# Antibody mutations at the interface with a DUF2188 protein

The target is a DUF2188 domain-containing protein from Enterobacterales.

Target sequence: MVQYNDGKTVSIQSDGWYGLDSLQKTADAACKQYGKSKATYTHSANANPHLPTGTGVQNTMWECE

Starting Fv, with heavy chain (HC) and light chain (LC) each numbered sequentially: VH: EVQLVESGGGVVQPGGSLRLSCAASGFTFSLSGMHWVRQAPGKGLEWVSVIMSNGSTKYYADSVKGRFSISRDDSKNSLYLQMNSLRTEDTALYYCAKGVEARYGDIYFHLSAMDVWGQGTTVTVSS VL: QSVLTQPPSASGTPGQRVTISCSGSSSNIGDHEVNWYQQLPGTAPKLLIYSNNNRPSGVPDRFSGSKSGTSASLAISGLQSEDEADYYCAALDNSSTLVFGGGTKLTVL

This is the structural model for those sequences.
Amino acid sequence: MVQYNDGKTVSIQSDGWYGLDSLQKTADAACKQYGKSKATYTHSANANPHLPTGTGVQNTMWECE
Amino acid sequence: EVQLVESGGGVVQPGGSLRLSCAASGFTFSLSGMHWVRQAPGKGLEWVSVIMSNGSTKYYADSVKGRFSISRDDSKNSLYLQMNSLRTEDTALYYCAKGVEARYGDIYFHLSAMDVWGQGTTVTVSS
Amino acid sequence: QSVLTQPPSASGTPGQRVTISCSGSSSNIGDHEVNWYQQLPGTAPKLLIYSNNNRPSGVPDRFSGSKSGTSASLAISGLQSEDEADYYCAALDNSSTLVFGGGTKLTVL
């Protein structure tokens, strides 16, 4: 689910079931709300920073082009 | 060594119930998503269900929704499948499978891939 | 009625390159990653390829995967007799479920 969108940076939370291909369409759609055409994945971080890295819900970060 | 051992299969009449168990060892069970996959005799693989490491996020194949319930007990390193209202088409070998753990650079996003499988437990639904 | 379509069989001779296709739709392969499994006779499946084209540790590099549009392909180069098995593709779909192909029986002549 999209957590942040300012038309430059998009953040999408994932429970790990969906991979980056799965999230690409959602990220592109978020960028299109601001007149951009495509999102590029940059990195991920735990939504809960107290869990071991790569466990739990992840925030995926994307840049709009 | 990662190991998954299924149990609880048997013969049951249509409309009956069974509870399958899967005992896990050799990895941090509480951090892994866990799956059930079945294979009818002479047929291909059919995914049944997943439970995420949080123990509350669950997905089911349409063929079993409302009839099957997946659960886990992290203190016992165990995965369960409660099967109710069984039908003859549920006859299959039921595998327990571990989702791929996050690894450096490939993070978390591989839970739909199943890297370790048990040997399976047989469920037969017949009159 | 598998959601993902694979040829029911494939064959090759030792040393050859064989490909196995997996055809889906925009709601599965088009939107989601593809995994591949090998099932040797009488055994549980083994993960062969994940996230379209990645090999788990211990899988030889003669196995490779690719995805284009709504289709995926598994390639096996340098075919060996121990590659005789059933092969399954798998992907998520937009309904939050996982779907398998019908499987391809590979015979090594």
């Amino acid at each position: 689910m999209v957590q942040y969108n300012d038309g430059k940076t998009v953040s999408i939370q994932s429970d790990g079931w969906y991979g980056l291909d799965s999230l690409q369409k959602t990220a592109d759609a978020a960028c299109k709300q601001y007149g951009k055409s495509k999102a590029t994945y940059t990195h991920s971080a735990n939504a809960n920073p107290h869990l071991p890295t790569g466990t739990g819900v992840q925030n995926t970060m994307w840049e709009c082009e | 060594e990662v190991q998954l051992v299924e149990s609880g299969g048997g013969v049951v009449q249509p409309g009956g119930s069974l509870r399958l168990s899967c005992a896990a060892s050799g990895f941090t069970f509480s951090l892994s998503g866990m799956h059930w996959v079945r294979q009818a005799p002479g047929k291909g693989l059919e995914w049944v269900s997943v439970i995420m490491s949080n123990g509350s996020t669950k997905y089911y194949a349409d063929s079993v929704k409302g009839r099957f319930s997946i659960s886990r007990d992290d203190s016992k390193n165990s995965l369960y499948l409660q099967m109710n209202s069984l039908r003859t088409e549920d006859t299959a070998l039921y595998y327990c499978a571990k989702g791929v753990e996050a690894r450096y650079g490939d993070i978390y996003f591989h839970l739909s891939a199943m890297d370790v499988w048990g040997q399976g437990t047989t469920v037969t639904v017949s009159s | 009625q598998s959601v993902l379509t694979q040829p029911p069989s494939a064959s090759g001779t030792p040393g050859q390159r064989v490909t196995i296709s997996c055809s889906g739709s925009s709601s599965n392969i088009g939107d989601h990653e593809v995994n591949w499994y090998q099932q040797l006779p009488g055994t549980a499946p083994k993960l062969l390829i994940y996230s379209n084209n990645n090999r788990p540790s211990g899988v030889p590099d003669r196995f490779s995967g690719s995805k284009s549009g709504t289709s995926a392909s598994l390639a096996i180069s340098g075919l060996q007799s121990e590659d005789e098995a059933d092969y399954y593709c798998a992907a998520l779909d937009n309904s939050s479920t996982l779907v398998f192909g019908g499987g391809t029986k590979l015979t090594v002549l």

However plausible they look, the structures and binding effects described here are computed predictions, not measurements.

## The light-chain loops and nearby heavy-chain positions

Round 1 combines HC L111P with LC D31G and ranks about level with the starting design, which stays the running best. The proline keeps the leucine's contact with target G16 and also reaches W17. The glycine retains a backbone hydrogen bond to target S22 but gives up the salt bridge to K25. Both changes may be minor, or they may cancel.

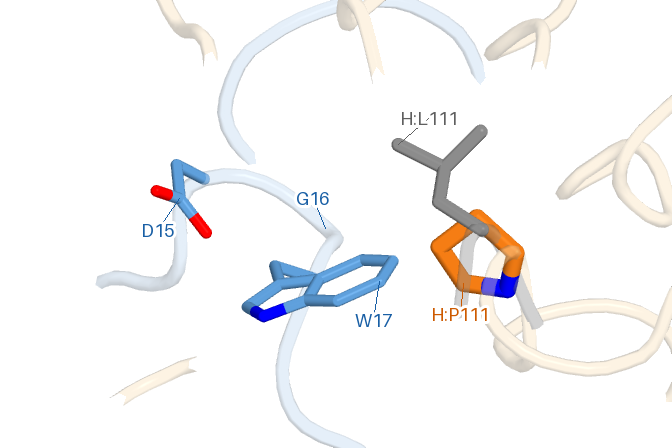
HC L111P beside target D15, G16 and W17, with the old side chain gray, the new one orange and target residues blue. In every panel, a dashed line is a polar contact in that particular model; only those that persist from model to model count as bonds in the text.

Round 2, LC E33F, ranks far worse. The glutamate lies against target G19 and D21 and hydrogen-bonds to S22 and the backbone of L20 and D21. The variant cannot be placed reliably, but a phenyl ring cannot make those bonds, which probably outweigh the glutamate's repulsion from target D21.

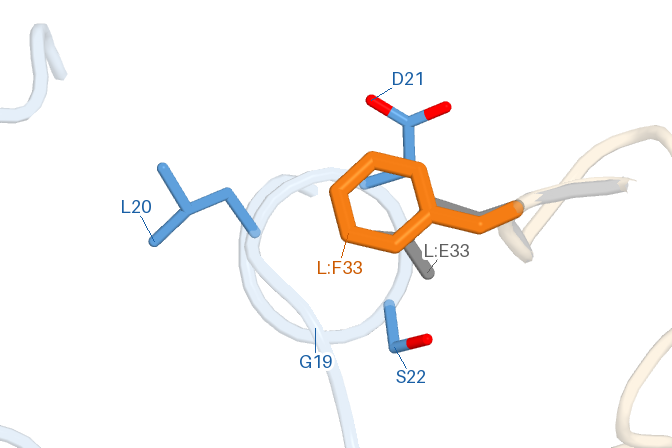
LC E33F overlaid on the earlier pose, with target G19, L20, D21 and S22.

In round 3, HC T57G with LC H32N is disfavored by the calculation. The threonine only grazes target D15, whereas the histidine rests against target Y18 and S22 and hydrogen-bonds to the latter. Losing the histidine ring is a plausible cost, though the new pose is uncertain and neither mutation is tested alone.

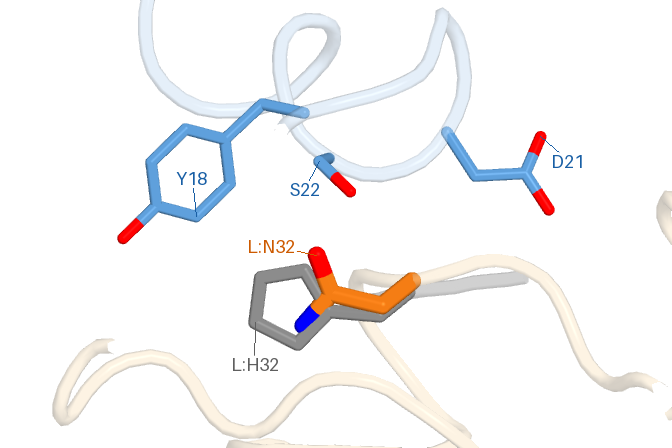
LC H32N overlaid on the earlier pose, with target Y18, D21 and S22.

LC L92D, in round 4, ranks much worse. This CDR-L3 leucine sits against the aromatic pair W17 and Y18 of the target. No dependable pose emerges for the aspartate, whose short, charged side chain is presumably a poor substitute for that hydrophobic contact.

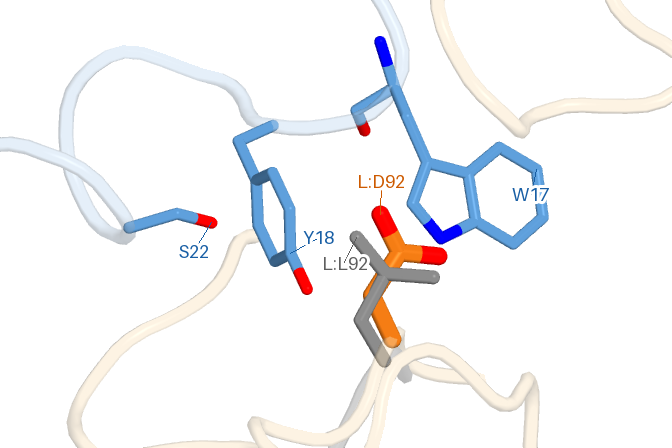
LC L92D overlaid on the earlier pose, with target W17, Y18 and S22.

Round 5 pairs HC S112D with LC D31E and ranks worse. The serine touches target W17, so aspartate would bring charge up to the indole ring. Glutamate preserves the charge that pairs with target K25 but lengthens its reach. Either could be responsible, and the modelled complex is too uncertain to tell.

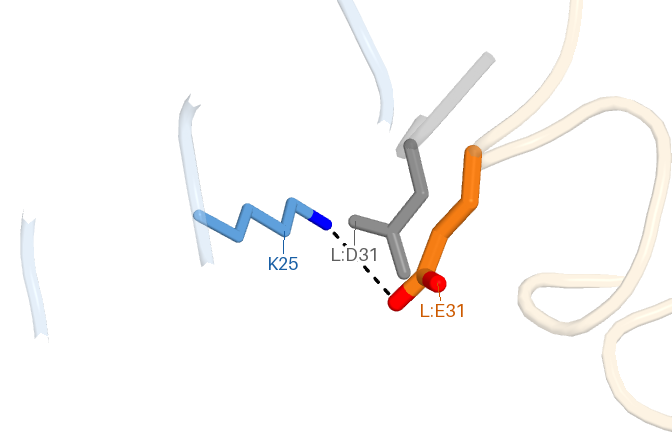
LC D31E with target K25.

Round 6 tries LC L92G, which the calculation strongly disfavors. Again there is no trustworthy pose. Glycine removes the side chain facing target W17 and Y18 without adding charge, suggesting that the leucine's packing matters in its own right. The starting design remains the running best.

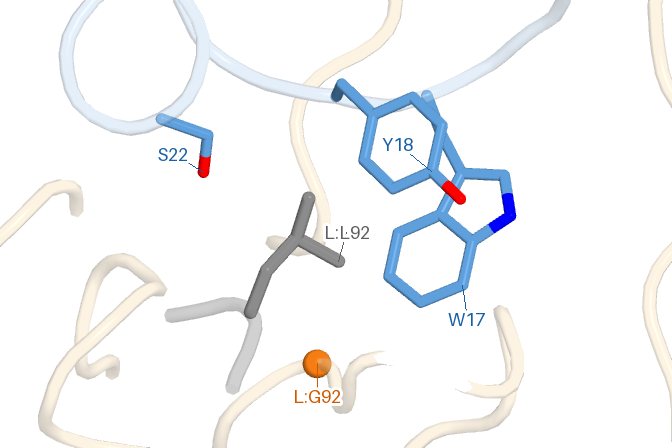
LC L92G with target W17, Y18 and S22.

## CDR-H3 and neighboring CDR-L1

In round 7, HC Y104E ranks better and becomes the running best. Neither tyrosine nor glutamate holds a steady contact with the target from this CDR-H3 position, so the contacts do not explain the gain.

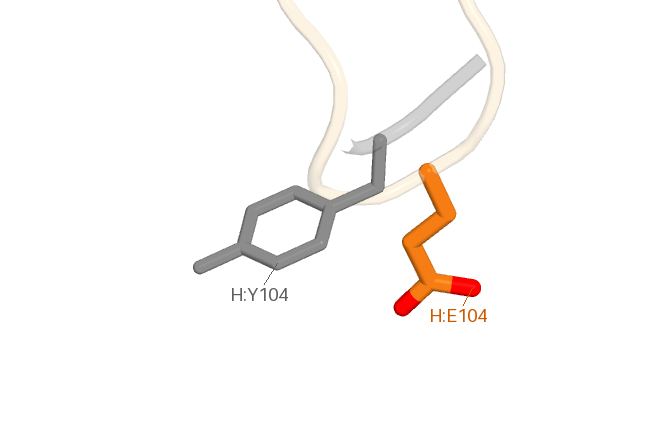
HC Y104E, with no target residue close enough to draw.

Round 8, HC Y108G with LC E33L, ranks far worse than the new running best. Glycine removes a ring that leans on target L20, while leucine cannot reproduce the glutamate's hydrogen bonds to target L20, D21 and S22. The variant's placement is unreliable. The result echoes round 2, but the loss cannot be divided between the mutations.

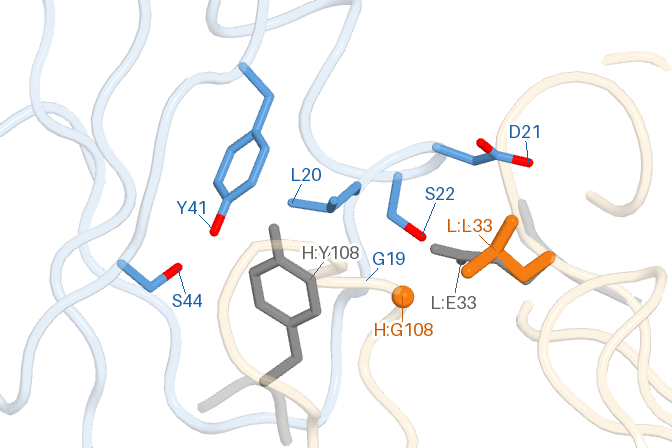
HC Y108G and LC E33L overlaid on the earlier pose, with target G19 to S22, Y41 and S44.

HC H110S, in round 9, is favored by the calculation and carried forward. The histidine only brushes target G16, whereas the serine hydrogen-bonds to the backbone of target W17. Nearby, HC R103 gains a hydrogen bond to the target backbone at S44 and HC Y108 gains one at G16, although HC A102 loses its packing against target G54. A small polar side chain seems to let the loop settle more closely.

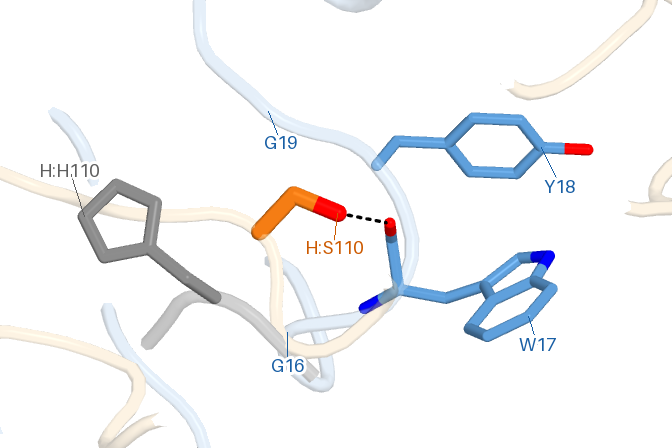
HC H110S with target G16, W17, Y18 and G19.

Round 10 makes HC E101D, and the ranking is essentially unchanged. The glutamate has no lasting target contact, and the shorter aspartate merely skims target G54. Elsewhere, HC M52 loses contact with target D15 at no evident cost. The mutation is not kept.

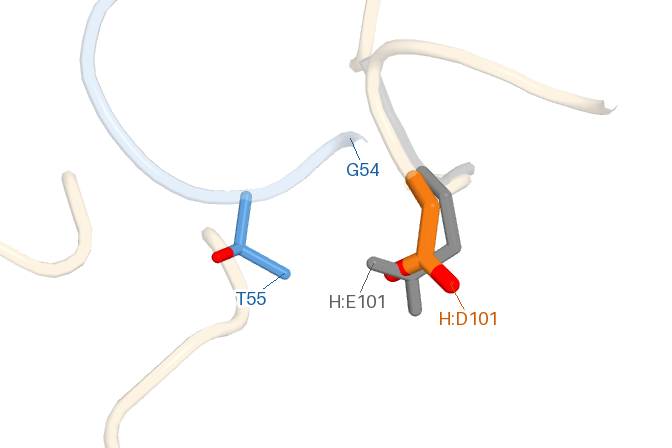
HC E101D with target G54 and T55.

With HC Y108D in round 11, the design ranks worse. In the running best, the tyrosine nestles among target G19, L20, Y41, Q58 and T60, hydrogen-bonding to S14 and the backbone of G16 and Y18. Aspartate retains only a faint touch on target L20, and HC R103 also loses its hold on target S44. The site appears to need a large ring with a polar tip, able to span the target's loop and strands.

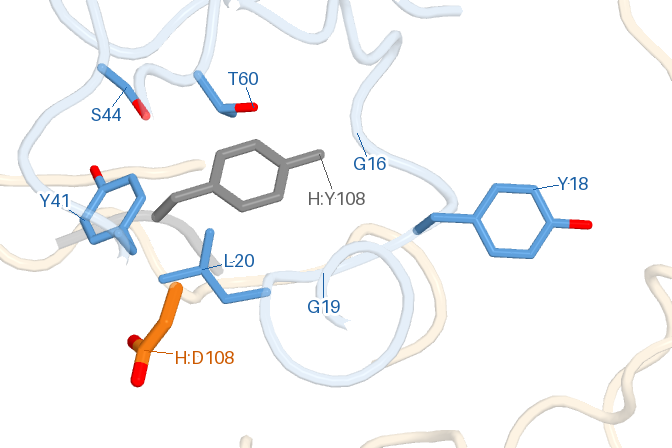
HC Y108D with target G16, Y18, G19, L20, Y41, S44 and T60.

Round 12, HC A102L/R103N, comes out about even and is not adopted. Leucine packs against target G16 and Q58, where alanine made only glancing contact with G54 and Q58. Like the arginine, asparagine hydrogen-bonds to target S44 and Q58 and touches G54, but it packs less extensively. HC Y108 also loses its bond to target G16, so gains and losses may balance.

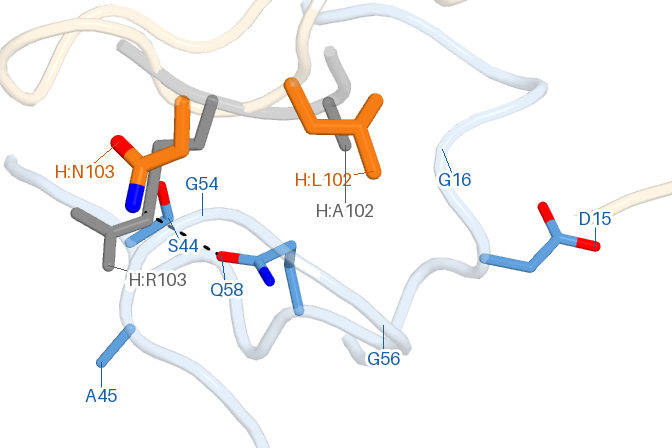
HC A102L/R103N with target residues including G16, S44, G54 and Q58.

HC E101L makes no appreciable difference to the ranking in round 13. Leucine just reaches target G54 and T55, and the bond from HC Y108 to target G16 again drops out. Together with round 10, this suggests a peripheral position that accepts acidic or hydrophobic side chains. The glutamate stays.

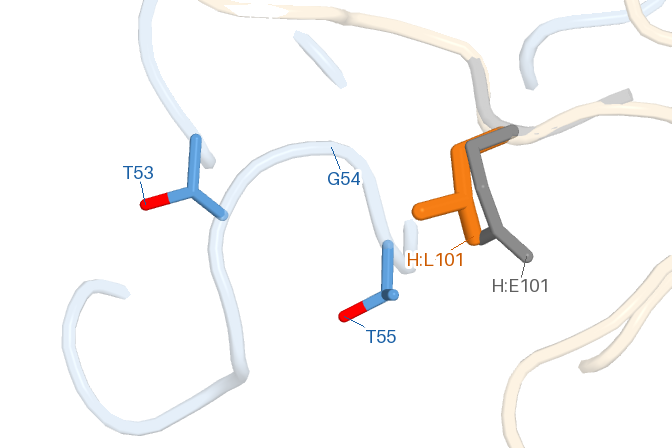
HC E101L with target T53, G54 and T55.

Round 14 joins HC Y108N to LC D31R and ranks worse. Asparagine maintains none of the tyrosine's contacts. Arginine keeps the backbone hydrogen bond to target S22 but replaces the salt bridge to K25 with neighboring positive charges. Both changes look unfavorable, and round 11 shows that replacing the tyrosine can be costly by itself.

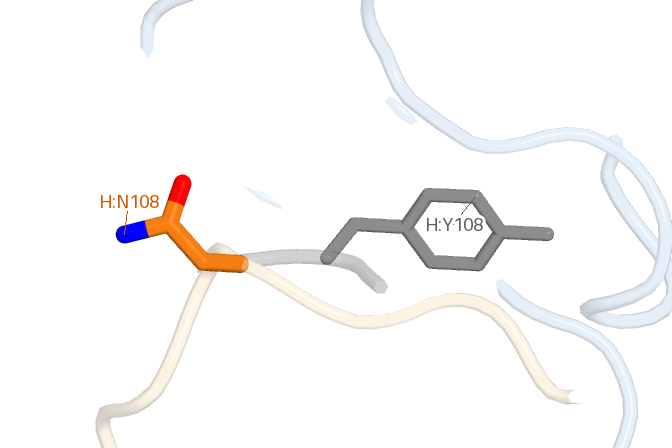
HC Y108N, with the old binder overlaid on the new pose and no target residue close enough to draw.

In round 15, HC E101D with LC E33Y is disfavored. Tyrosine covers target G19, L20 and D21 but makes none of the glutamate's hydrogen bonds. HC Y108 also loses its bonds to the backbone of target G16 and Y18, although HC A102 gains one to target G54. Since HC E101D alone is neutral, LC E33Y is the likely cause: packing does not appear to replace polar contacts at this target helix.

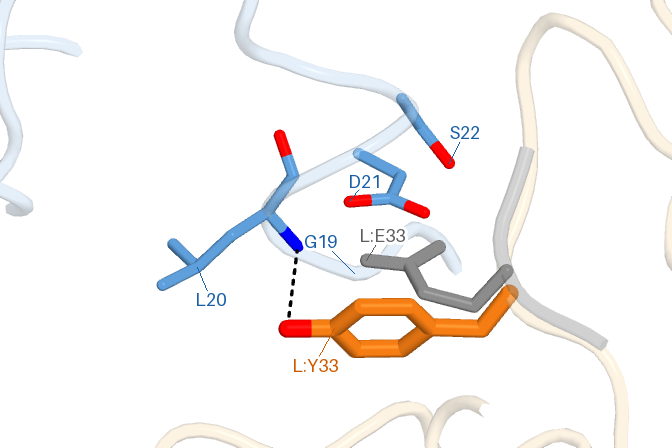
LC E33Y with target G19, L20, D21 and S22.

## Around the target loop from P52 to G56

Round 16 introduces HC L31Y/G33A, which ranks better and becomes the running best. The CDR-H1 tyrosine lies against target P52 and T55, just as the leucine did, and HC position 33 has no steady contact before or after. Aromatic rings often pack well on proline, and alanine may stiffen the binder loop, but the contacts are unchanged and neither mutation can be credited alone.

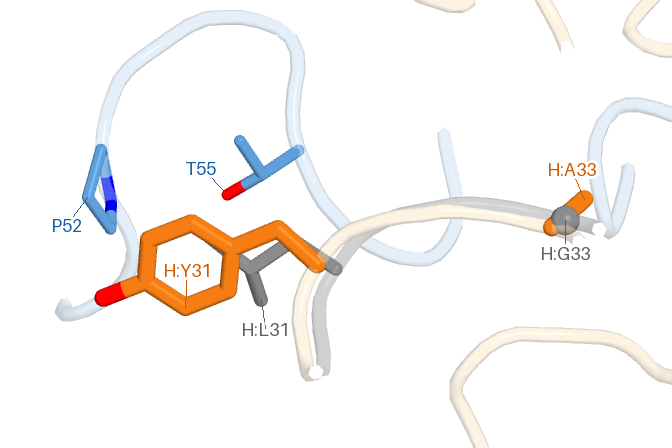
HC L31Y/G33A with target P52 and T55.

Round 17 combines HC R103I with LC T97N, and the calculation favors the pair, so both are carried forward. Isoleucine gives up the arginine's hydrogen bond to the backbone of target S44, keeps the packing against S44, G54 and Q58, and adds T53. HC Y108 gains packing against target G16 and Y18, and its backbone bonds to target Y41. LC position 97 makes no steady contact in either form. A compact hydrophobic residue may seat CDR-H3 better, though a light-chain contribution cannot be excluded.

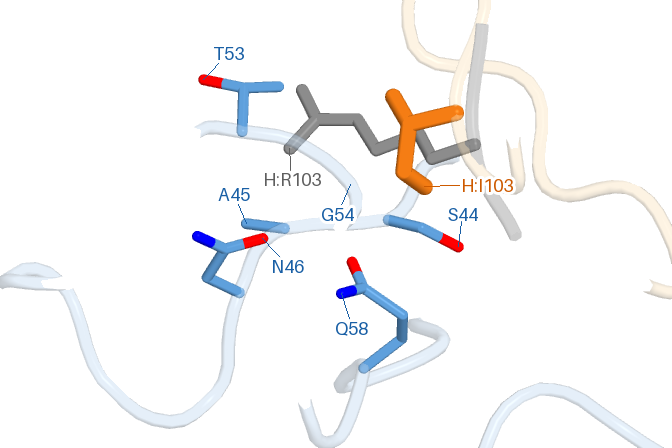
HC R103I with target S44, A45, N46, T53, G54 and Q58.

## Around target W17 and Y18

HC S112I with LC L92Y, in round 18, ranks far worse. Both larger side chains still touch target W17, and the tyrosine adds a hydrogen bond to its contact with target Y18. However, HC H35 loses its packing on target W17, as does LC H32 on target Y18 and HC I103 on target T53. Extra bulk from either mutation or both probably disturbs an already snug fit.

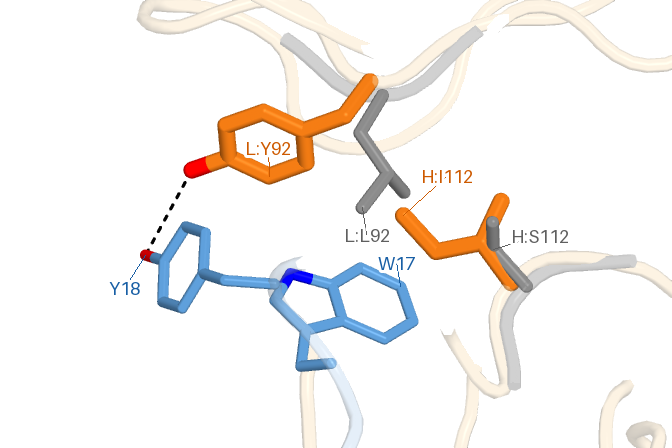
LC L92Y and HC S112I with target W17 and Y18.

## The whole interface

The overall best is the round 17 design, which carries HC L31Y/G33A/R103I/Y104E/H110S and LC T97N. It ranks far better than the starting design, and its interface is predicted with confidence.

Final sequence: VH: EVQLVESGGGVVQPGGSLRLSCAASGFTFSYSAMHWVRQAPGKGLEWVSVIMSNGSTKYYADSVKGRFSISRDDSKNSLYLQMNSLRTEDTALYYCAKGVEAIEGDIYFSLSAMDVWGQGTTVTVSS VL: QSVLTQPPSASGTPGQRVTISCSGSSSNIGDHEVNWYQQLPGTAPKLLIYSNNNRPSGVPDRFSGSKSGTSASLAISGLQSEDEADYYCAALDNSSNLVFGGGTKLTVL

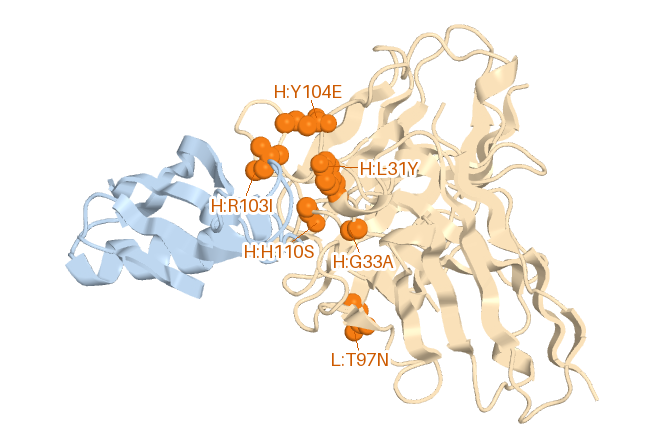
The final complex, with the target pale blue, the binder pale orange and side chains that differ from the start as orange spheres.

## What the target wants from a binder

The predictions favor a close-fitting, uncharged enclosure for target W17 and Y18. HC H35, W47, V50, M52, Y59 and S112 build it together with LC H32, L92, S96 and L98. Leucine is preferred at LC 92, and both pairs that replace the small serine at HC 112 rank worse.

At the target helix, they favor glutamate at LC 33 for its hydrogen bonds, despite the nearby target D21. LC D31 supplies a salt bridge to target K25, although its importance is never isolated.

In CDR-H3, they favor tyrosine at HC 108 to bridge the target's loop and strands, and a small hydrogen-bonding serine at HC 110. Isoleucine at HC 103 and tyrosine at HC 31 cover the target loop from P52 to T55, each supported only as part of a pair. Glutamate at HC 104 is favored without a visible contact, while HC 101 is tolerant.

For predicted binding, the changes to avoid are charge, cavities or excess bulk beside target W17 and Y18, hydrophobic or aromatic replacements for LC E33, and small residues in place of HC Y108.